# Recognition of a DegV family protein by a nanobody

The target is a DegV family protein from a Clostridiaceae bacterium: MTRGTMDVIRKLSDKMPDNTKEAVINYIENTDTAIGVYNALKTKAPYLPIKLRKSGPVLAIHVGLGFVSVSYITE

The starting binder is a nanobody (VHH) of 116 residues: EVQLQASGGGLVQAGGSLRLSCAASRSLASMIELGWYRQAPGKQRELVASISDNGITNYPDSVKGRFAISRDNAENTVYLQMNSLKPEDTAVYYCNTLSSSGREFWGQGTQVTVSS

The predicted pose of the binder on its target:
Amino acid sequence: MTRGTMDVIRKLSDKMPDNTKEAVINYIENTDTAIGVYNALKTKAPYLPIKLRKSGPVLAIHVGLGFVSVSYITE
Amino acid sequence: EVQLQASGGGLVQAGGSLRLSCAASRSLASMIELGWYRQAPGKQRELVASISDNGITNYPDSVKGRFAISRDNAENTVYLQMNSLKPEDTAVYYCNTLSSSGREFWGQGTQVTVSS
């Protein structure tokens, strides 16, 4: 895993709000980074429900195949 | 839907070993990540081992070198080999999986008690 990939994983997992109830990891083709974020979140918050969501090709046109993001649900 | 059944817990003396099993109701080939967690009374649940579908494992420092996760696809079972057990390892142990659908599933816990 590259240094840049590890930095992305850290930045995405460090953004977690204190009152987070669920997380959704969004990705297109970059499964390795998505799993890395999953593992980082489970280490930090083992009880946190996490879902991975693969997005379709329309989004890939706008953000690129390497795209990964996390939606934190606080309610 | 994935059902997980954890077993193999029990009472063991410090320094002893146990092997936990987690049987899955679906093929392990459909699982992206498999994990073992534990929760001691009054403490937060913590990850103790994980294994991805490509075989990469992760362990926290507190169990590294003593615990080993493995998977047996033919038996649809995930194992946690626990060696050199300490009283601090006393907890309820849970298995979970992240399936290929992107959804998590959890098993019920199995109690491990390590006496001094």
């Amino acid at each position: 895993m590259t240094r840049g990939t590890m930095d992305v994983i850290r930045k995405l997992s460090d953004k977690m709000p204190d009152n987070t109830k669920e997380a959704v990891i969004n990705y297109i083709e970059n499964t390795d980074t998505a799993i890395g974020v999953y593992n980082a979140l489970k280490t930090k918050a083992p009880y946190l429900p996490i879902k991975l969501r693969k997005s379709g090709p329309v989004l890939a046109i706008h953000v690129g195949l390497g795209f990964v993001s996390v939606s934190y649900i606080t309610e | 839907e994935v059902q997980l059944q954890a077993s193999g817990g029990g009472l063991v003396q410090a320094g002893g070993s146990l092997r936990l099993s987690c049987a899955a109701s679906r093929s392990l080939a459909s699982m992206i990540e498999l994990g073992w967690y534990r929760q001691a009374p009054g403490k937060q649940r913590e990850l103790v081992a994980s294994i991805s579908d490509n075989g990469i494992t992760n362990y926290p420092d507190s169990v590294k070198g003593r615990f080993a996760i493995s998977r047996d696809n033919a038996e649809n079972t995930v194992y946690l080999q626990m060696n050199s057990l300490k009283p601090e390892d006393t907890a309820v142990y849970y298995c979970n999986t992240l399936s290929s659908s992107g959804r998590e599933f959890w098993g019920q816990g199995t109690q491990v008690t390590v006496s001094s």

Residues are numbered sequentially along each chain, without an antibody numbering scheme. The site comprises a helical face of the target, bearing Asp32, Ile35, Tyr38, Asn39 and Lys42, a loop containing Pro46 and Tyr47, and a strand running from Ile50 to Leu52. The binder's CDR1 meets the helix, with CDR2 alongside. Its CDR3 spans helix and strand, while its framework reaches the loop.

All structures and outcomes here are computed, and none has been tested by experiment. Each trial makes one substitution in the template, meaning the best design so far.

## Trial 1: Asn96→Tyr

Judged against the template, Asn96→Tyr in CDR3 confers diminished predicted binding. The asparagine lies at the fringe of target Tyr38 and Lys42, and with tyrosine the binder cannot be placed reliably. An aromatic ring may need more room than this position offers. Asn96 stays.

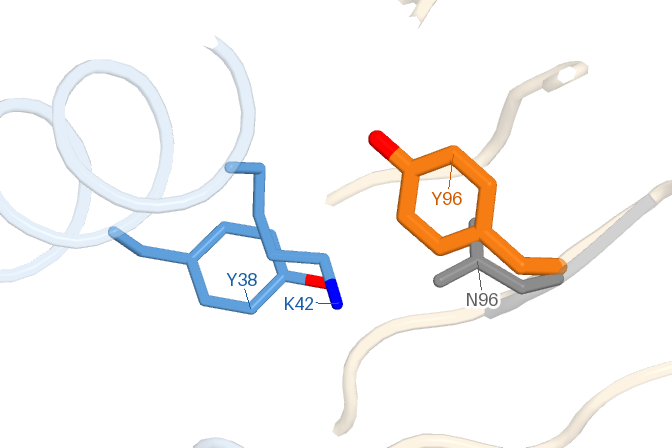
Asn96→Tyr laid onto the template's pose, with the old side chain in gray, the new one in orange, and target Tyr38 and Lys42 in blue. These views use one predicted model apiece and draw its polar contacts as dashes; a bond that most other predictions lack is treated as absent in the text.

## Trial 2: Glu104→Asp

Binding after Glu104→Asp in CDR3 is predicted to be much weaker. The glutamate forms a salt bridge with target Lys42, hydrogen-bonds to target Tyr38 and the backbone of Ile50, and lies against both of those residues. The variant has no dependable binding geometry. Aspartate keeps the charge but is one methylene shorter, so it probably cannot reach all these partners together. Glu104 is retained.

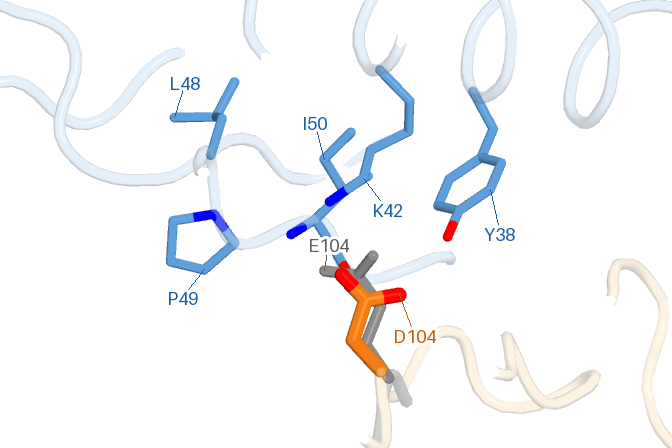
Glu104→Asp overlaid on the template's pose, with target Tyr38, Lys42 and Ile50.

## Trial 3: Gly102→Ser

Following Gly102→Ser in CDR3, the target is expected to be bound far worse than by the template. The glycine makes a backbone-to-backbone hydrogen bond with target Leu52, whereas serine leaves the binder's position uncertain. Glycine allows close approaches and backbone angles that are difficult for other residues, and this bond may depend on either. The template is unchanged.

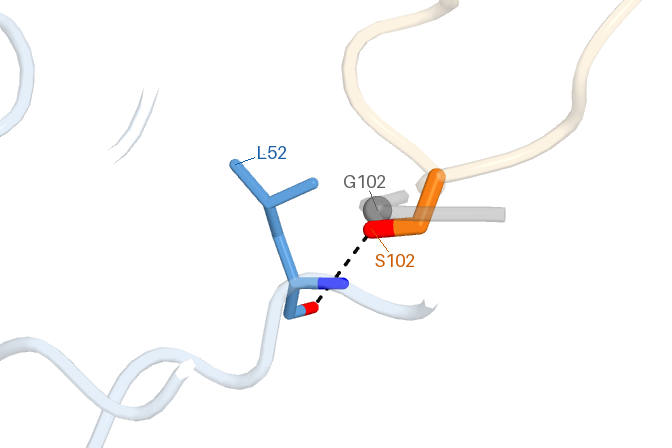
Gly102→Ser beside target Leu52.

## Trial 4: Ile32→Leu

With Ile32→Leu in CDR1, the binder is predicted to hold the target more firmly. Both side chains rest against target Ile35, so the gain involves no new partner. Moving the branch one carbon farther from the backbone may let the hydrophobic surfaces fit more closely. Leu32 enters the template.

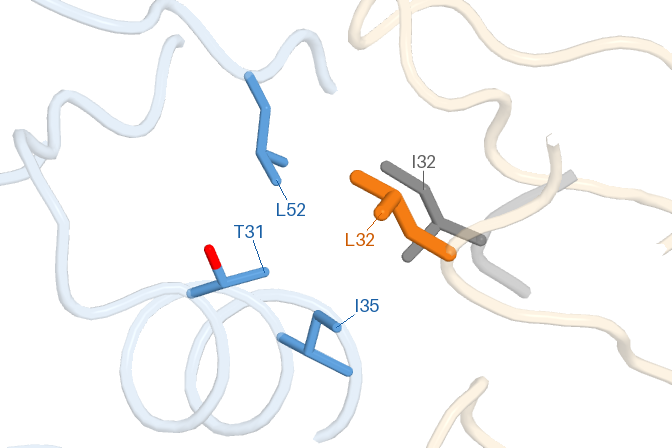
Ile32→Leu with target Thr31, Ile35 and Leu52.

## Trial 5: Ser52→Thr

Relative to the template, Ser52→Thr in CDR2 greatly diminishes modelled binding. The serine only grazes target Ile35 and Asn39, yet threonine yields no convincing complex. Such light contacts do not explain the loss, although the added methyl group might crowd the helix or disturb CDR2. Ser52 stays.

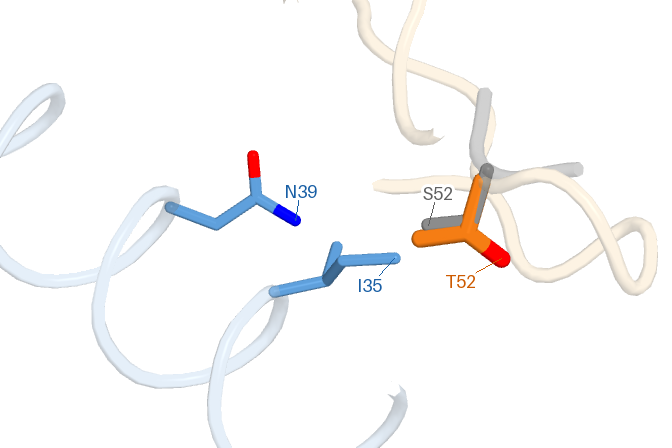
Ser52→Thr superimposed on the template's pose, near target Ile35 and Asn39.

## Trial 6: Asn54→Thr

Predicted binding after Asn54→Thr in CDR2 is about the same. The asparagine brushes target Asp32, while threonine makes no lasting contact with the target. That marginal contact appears dispensable, at least when another small polar residue fills the position. The template keeps Asn54.

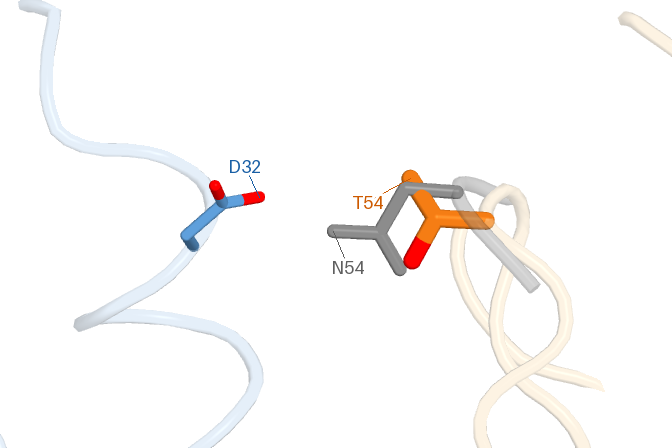
Asn54→Thr with target Asp32.

## Trial 7: Leu98→Tyr

Following Leu98→Tyr in CDR3, the target is predicted to be bound far less well. The leucine sits against target Tyr38 and Leu52, bridging helix and strand, and the tyrosine variant finds no well-defined placement. Its larger, rigid ring and polar hydroxyl probably suit this hydrophobic space poorly. Leu98 is retained.

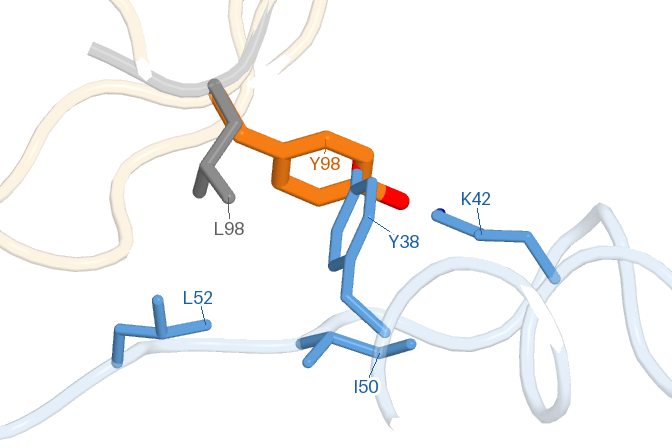
Leu98→Tyr laid onto the template's pose, among target Tyr38, Lys42, Ile50 and Leu52.

## Trial 8: Leu32→Ser

With Leu32→Ser in CDR1, the binder is expected to hold the target much less firmly. Leucine provides a nonpolar contact with target Ile35, and with serine the arrangement of the complex becomes doubtful. Since isoleucine and leucine both support this contact, the position seems to need hydrophobic bulk. Leu32 remains.

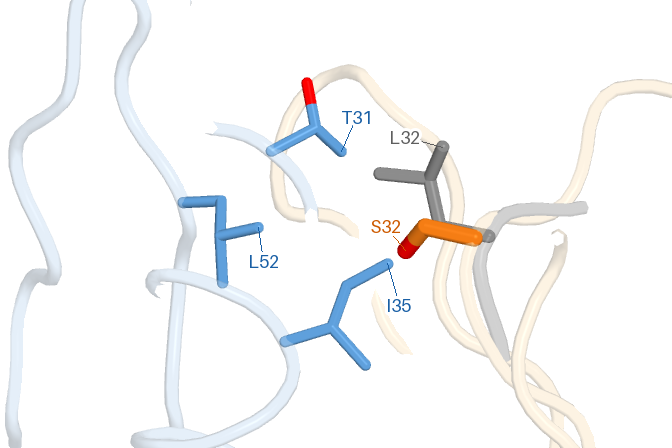
Leu32→Ser overlaid on the template's pose, with target Thr31, Ile35 and Leu52.

## Trial 9: Asn54→Val

Compared with the template, Asn54→Val in CDR2 confers sharply reduced predicted binding. The asparagine's contact with target Asp32 is slight, but the valine variant cannot be positioned with confidence. Branching alone is an unlikely cause, because the similarly shaped threonine is tolerated. Valine has a methyl where threonine has a hydroxyl, which suggests that polarity matters here. Asn54 stays.

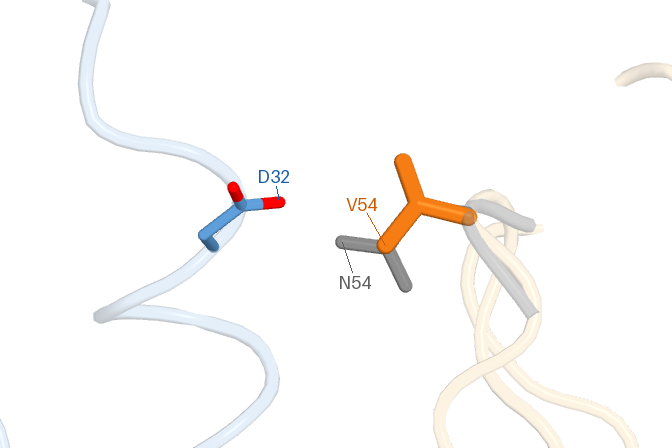
Asn54→Val superimposed on the template's pose, near target Asp32.

## Trial 10: Glu104→Asp

Computed binding after Glu104→Asp, now in the template carrying Leu32, is again much weaker. Glutamate ties CDR3 to target Tyr38, Lys42 and Ile50, while aspartate gives no trustworthy complex. The improvement in CDR1 apparently cannot offset the shorter reach. Glu104 is kept.

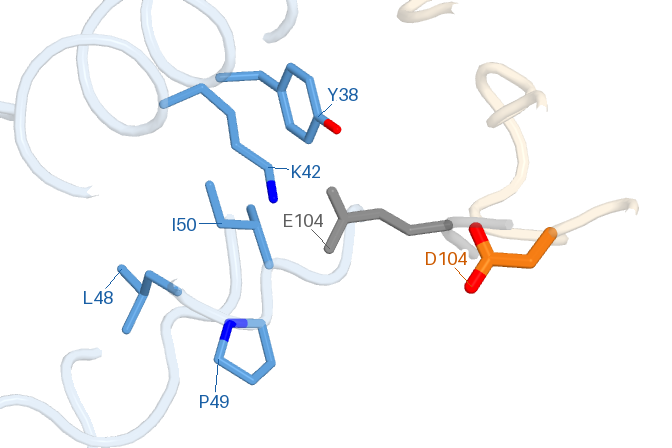
Glu104→Asp with target Tyr38, Lys42 and Leu48 through Ile50.

## Trial 11: Ser50→His

Following Ser50→His in CDR2, the target is expected to be bound far worse than by the template. The serine just reaches target Asn39, and with histidine the binding mode is unresolved. An imidazole ring may be too large to fit beside the helix. Ser50 is retained.

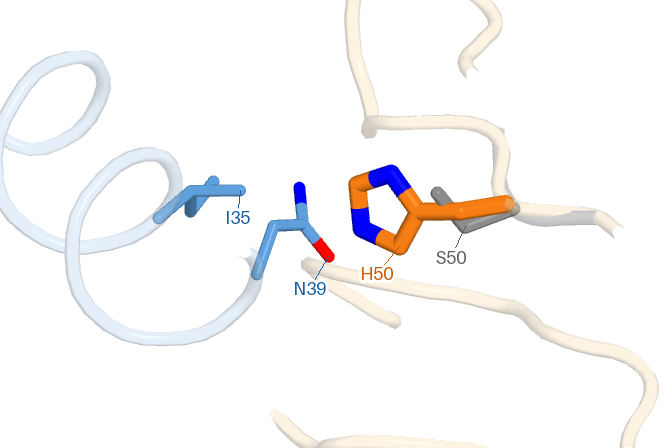
Ser50→His laid onto the template's pose, with target Ile35 and Asn39.

## Trial 12: Asp53→Asn

With Asp53→Asn in CDR2, the binder is predicted to grip the target more firmly. Both residues merely skim target Ile35, so the contacts do not account for the gain. One possibility is that a neutral amide is easier than a carboxylate to accommodate near a hydrophobic side chain. Asn53 joins Leu32 in the template.

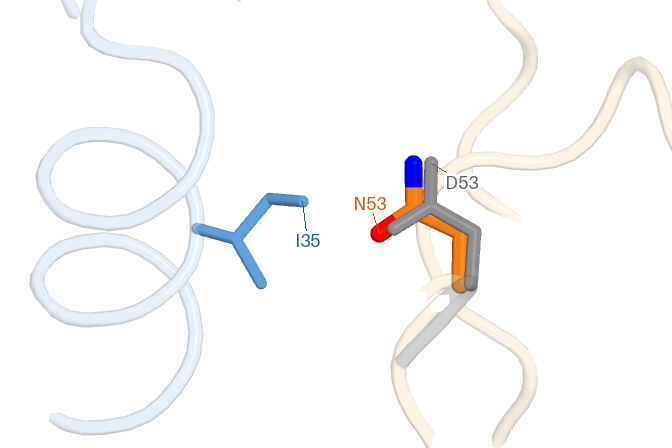
Asp53→Asn beside target Ile35.

## Trial 13: Gly102→Glu

Judged against the template, Gly102→Glu in CDR3 greatly reduces predicted binding. The glycine backbone pairs with that of target Leu52, whereas the glutamate variant has no secure placement. Small, neutral serine also fares badly, so the likely cause is the loss of glycine itself more than the added charge. Gly102 stays.

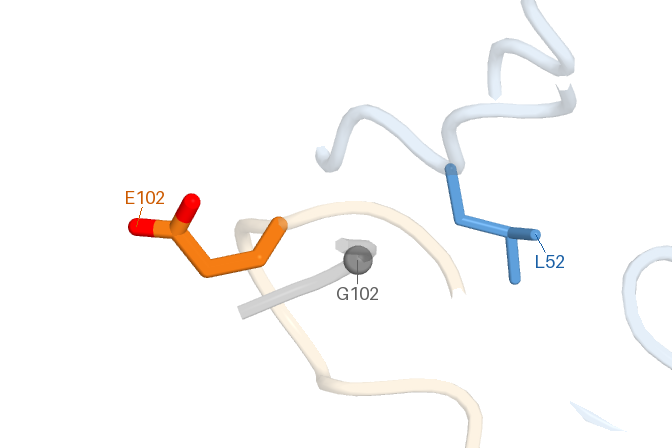
Gly102→Glu with target Leu52.

## Trial 14: Leu98→Met

Binding after Leu98→Met in CDR3 is modelled as much weaker. Leucine nestles against target Tyr38 and Leu52, but methionine, though also hydrophobic, leaves the complex ill defined. Together with the tyrosine result, this suggests a need for leucine's compact, branched shape. The template is unchanged.

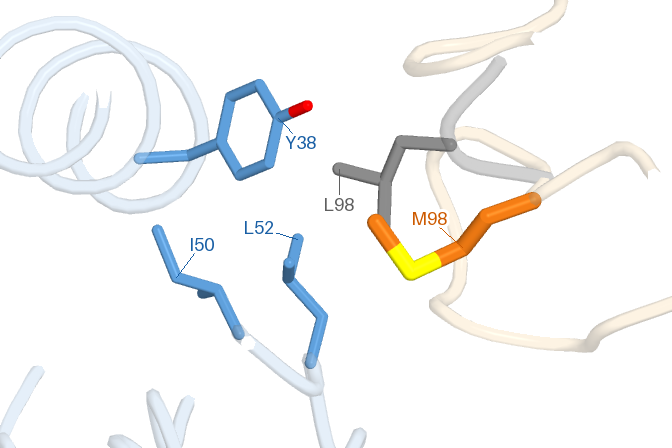
Leu98→Met among target Tyr38, Ile50 and Leu52.

## Trial 15: Ser52→Thr

Following Ser52→Thr, this time next to binder Asn53, the target is again predicted to be bound far worse. Serine still makes only glancing contact with target Ile35 and Asn39, and threonine still gives no reliable geometry. Removing the neighbouring charge does not rescue the substitution, which is consistent with a restriction on size or loop shape. Ser52 remains.

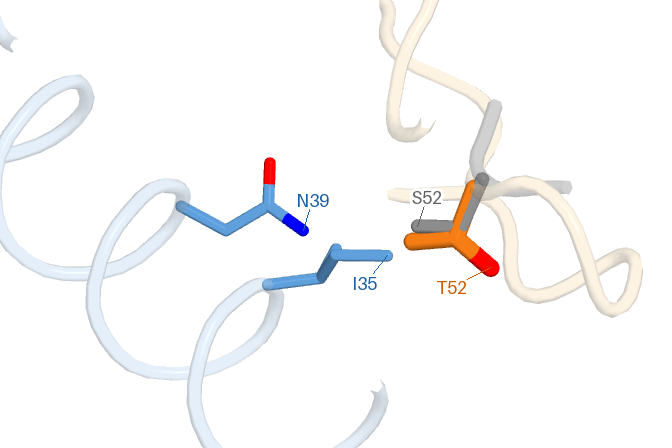
Ser52→Thr overlaid on the template's pose, beside target Ile35 and Asn39.

## Trial 16: Glu33→Asn

With Glu33→Asn in CDR1, the binder is expected to hold the target more firmly. The glutamate lies against target Tyr38 and hydrogen-bonds to target Asn39. Asparagine preserves both interactions and adds contact with target Ile35, while elsewhere binder Ile56 comes to rest on target Met1. The shorter, neutral side chain may let the binder settle closer to the helix. Asn33 enters the template.

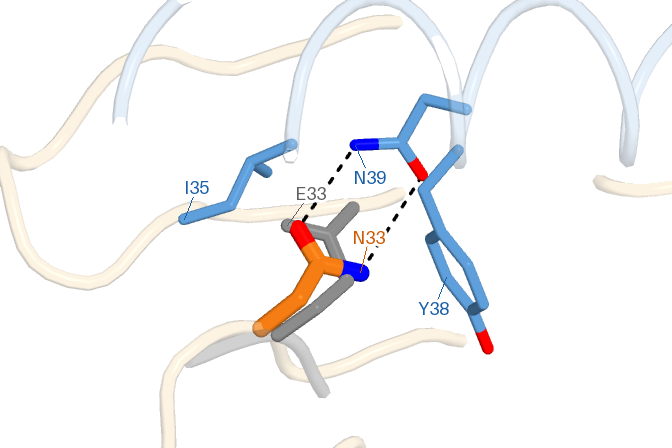
Glu33→Asn with target Ile35, Tyr38 and Asn39.

## The resulting design

The best design combines Ile32→Leu, Glu33→Asn and Asp53→Asn. Its predicted binding is far better than that of the starting nanobody, and its interface is modelled with confidence.

Its sequence is: EVQLQASGGGLVQAGGSLRLSCAASRSLASMLNLGWYRQAPGKQRELVASISNNGITNYPDSVKGRFAISRDNAENTVYLQMNSLKPEDTAVYYCNTLSSSGREFWGQGTQVTVSS

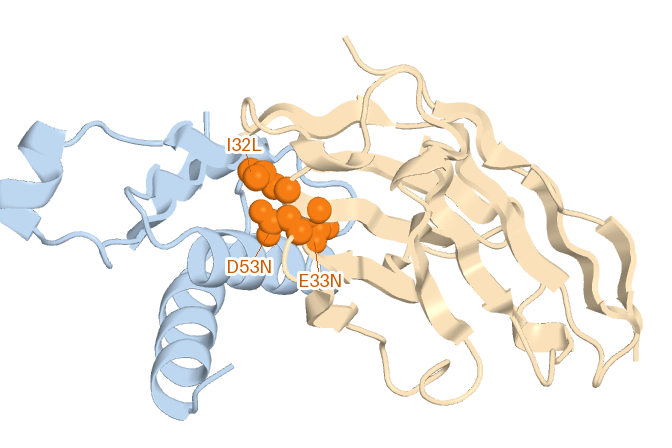
The whole final complex, with the target in pale blue, the binder in pale orange and the side chains that differ from the start as orange spheres.

## What this target asks of a binder

In CDR3, the predictions favor an exact fit. Binder Leu98 supplies a branched hydrophobic side chain for target Tyr38 and Leu52, and binder Gly102 pairs with the target strand. Binder Glu104 has the charge to engage target Lys42 and the length to reach target Tyr38 and Ile50. Every replacement tried at these positions is strongly disfavored, even the conservative ones. Nearby, binder Asn96 hydrogen-bonds to target Tyr38 in the final model, and framework Tyr37 and Arg45, which are never varied, cover target Pro46.

Along the helix, the predictions favor leucine at binder position 32, against target Ile35, and neutral asparagine over the original acids at binder positions 33 and 53. They also favor small polar residues at binder positions 50, 52 and 54. In the final model, binder Ser50 and Asn54 hydrogen-bond to target Asn39 and Asp32, respectively.

The binder changes to avoid, by the same predictions, are added bulk at 50, 52 or 96, a small polar residue at 32, a nonpolar one at 54, an altered shape at 98, a side chain at 102 and a shorter acid at 104. Light contact with this target is no assurance that a position can be changed freely.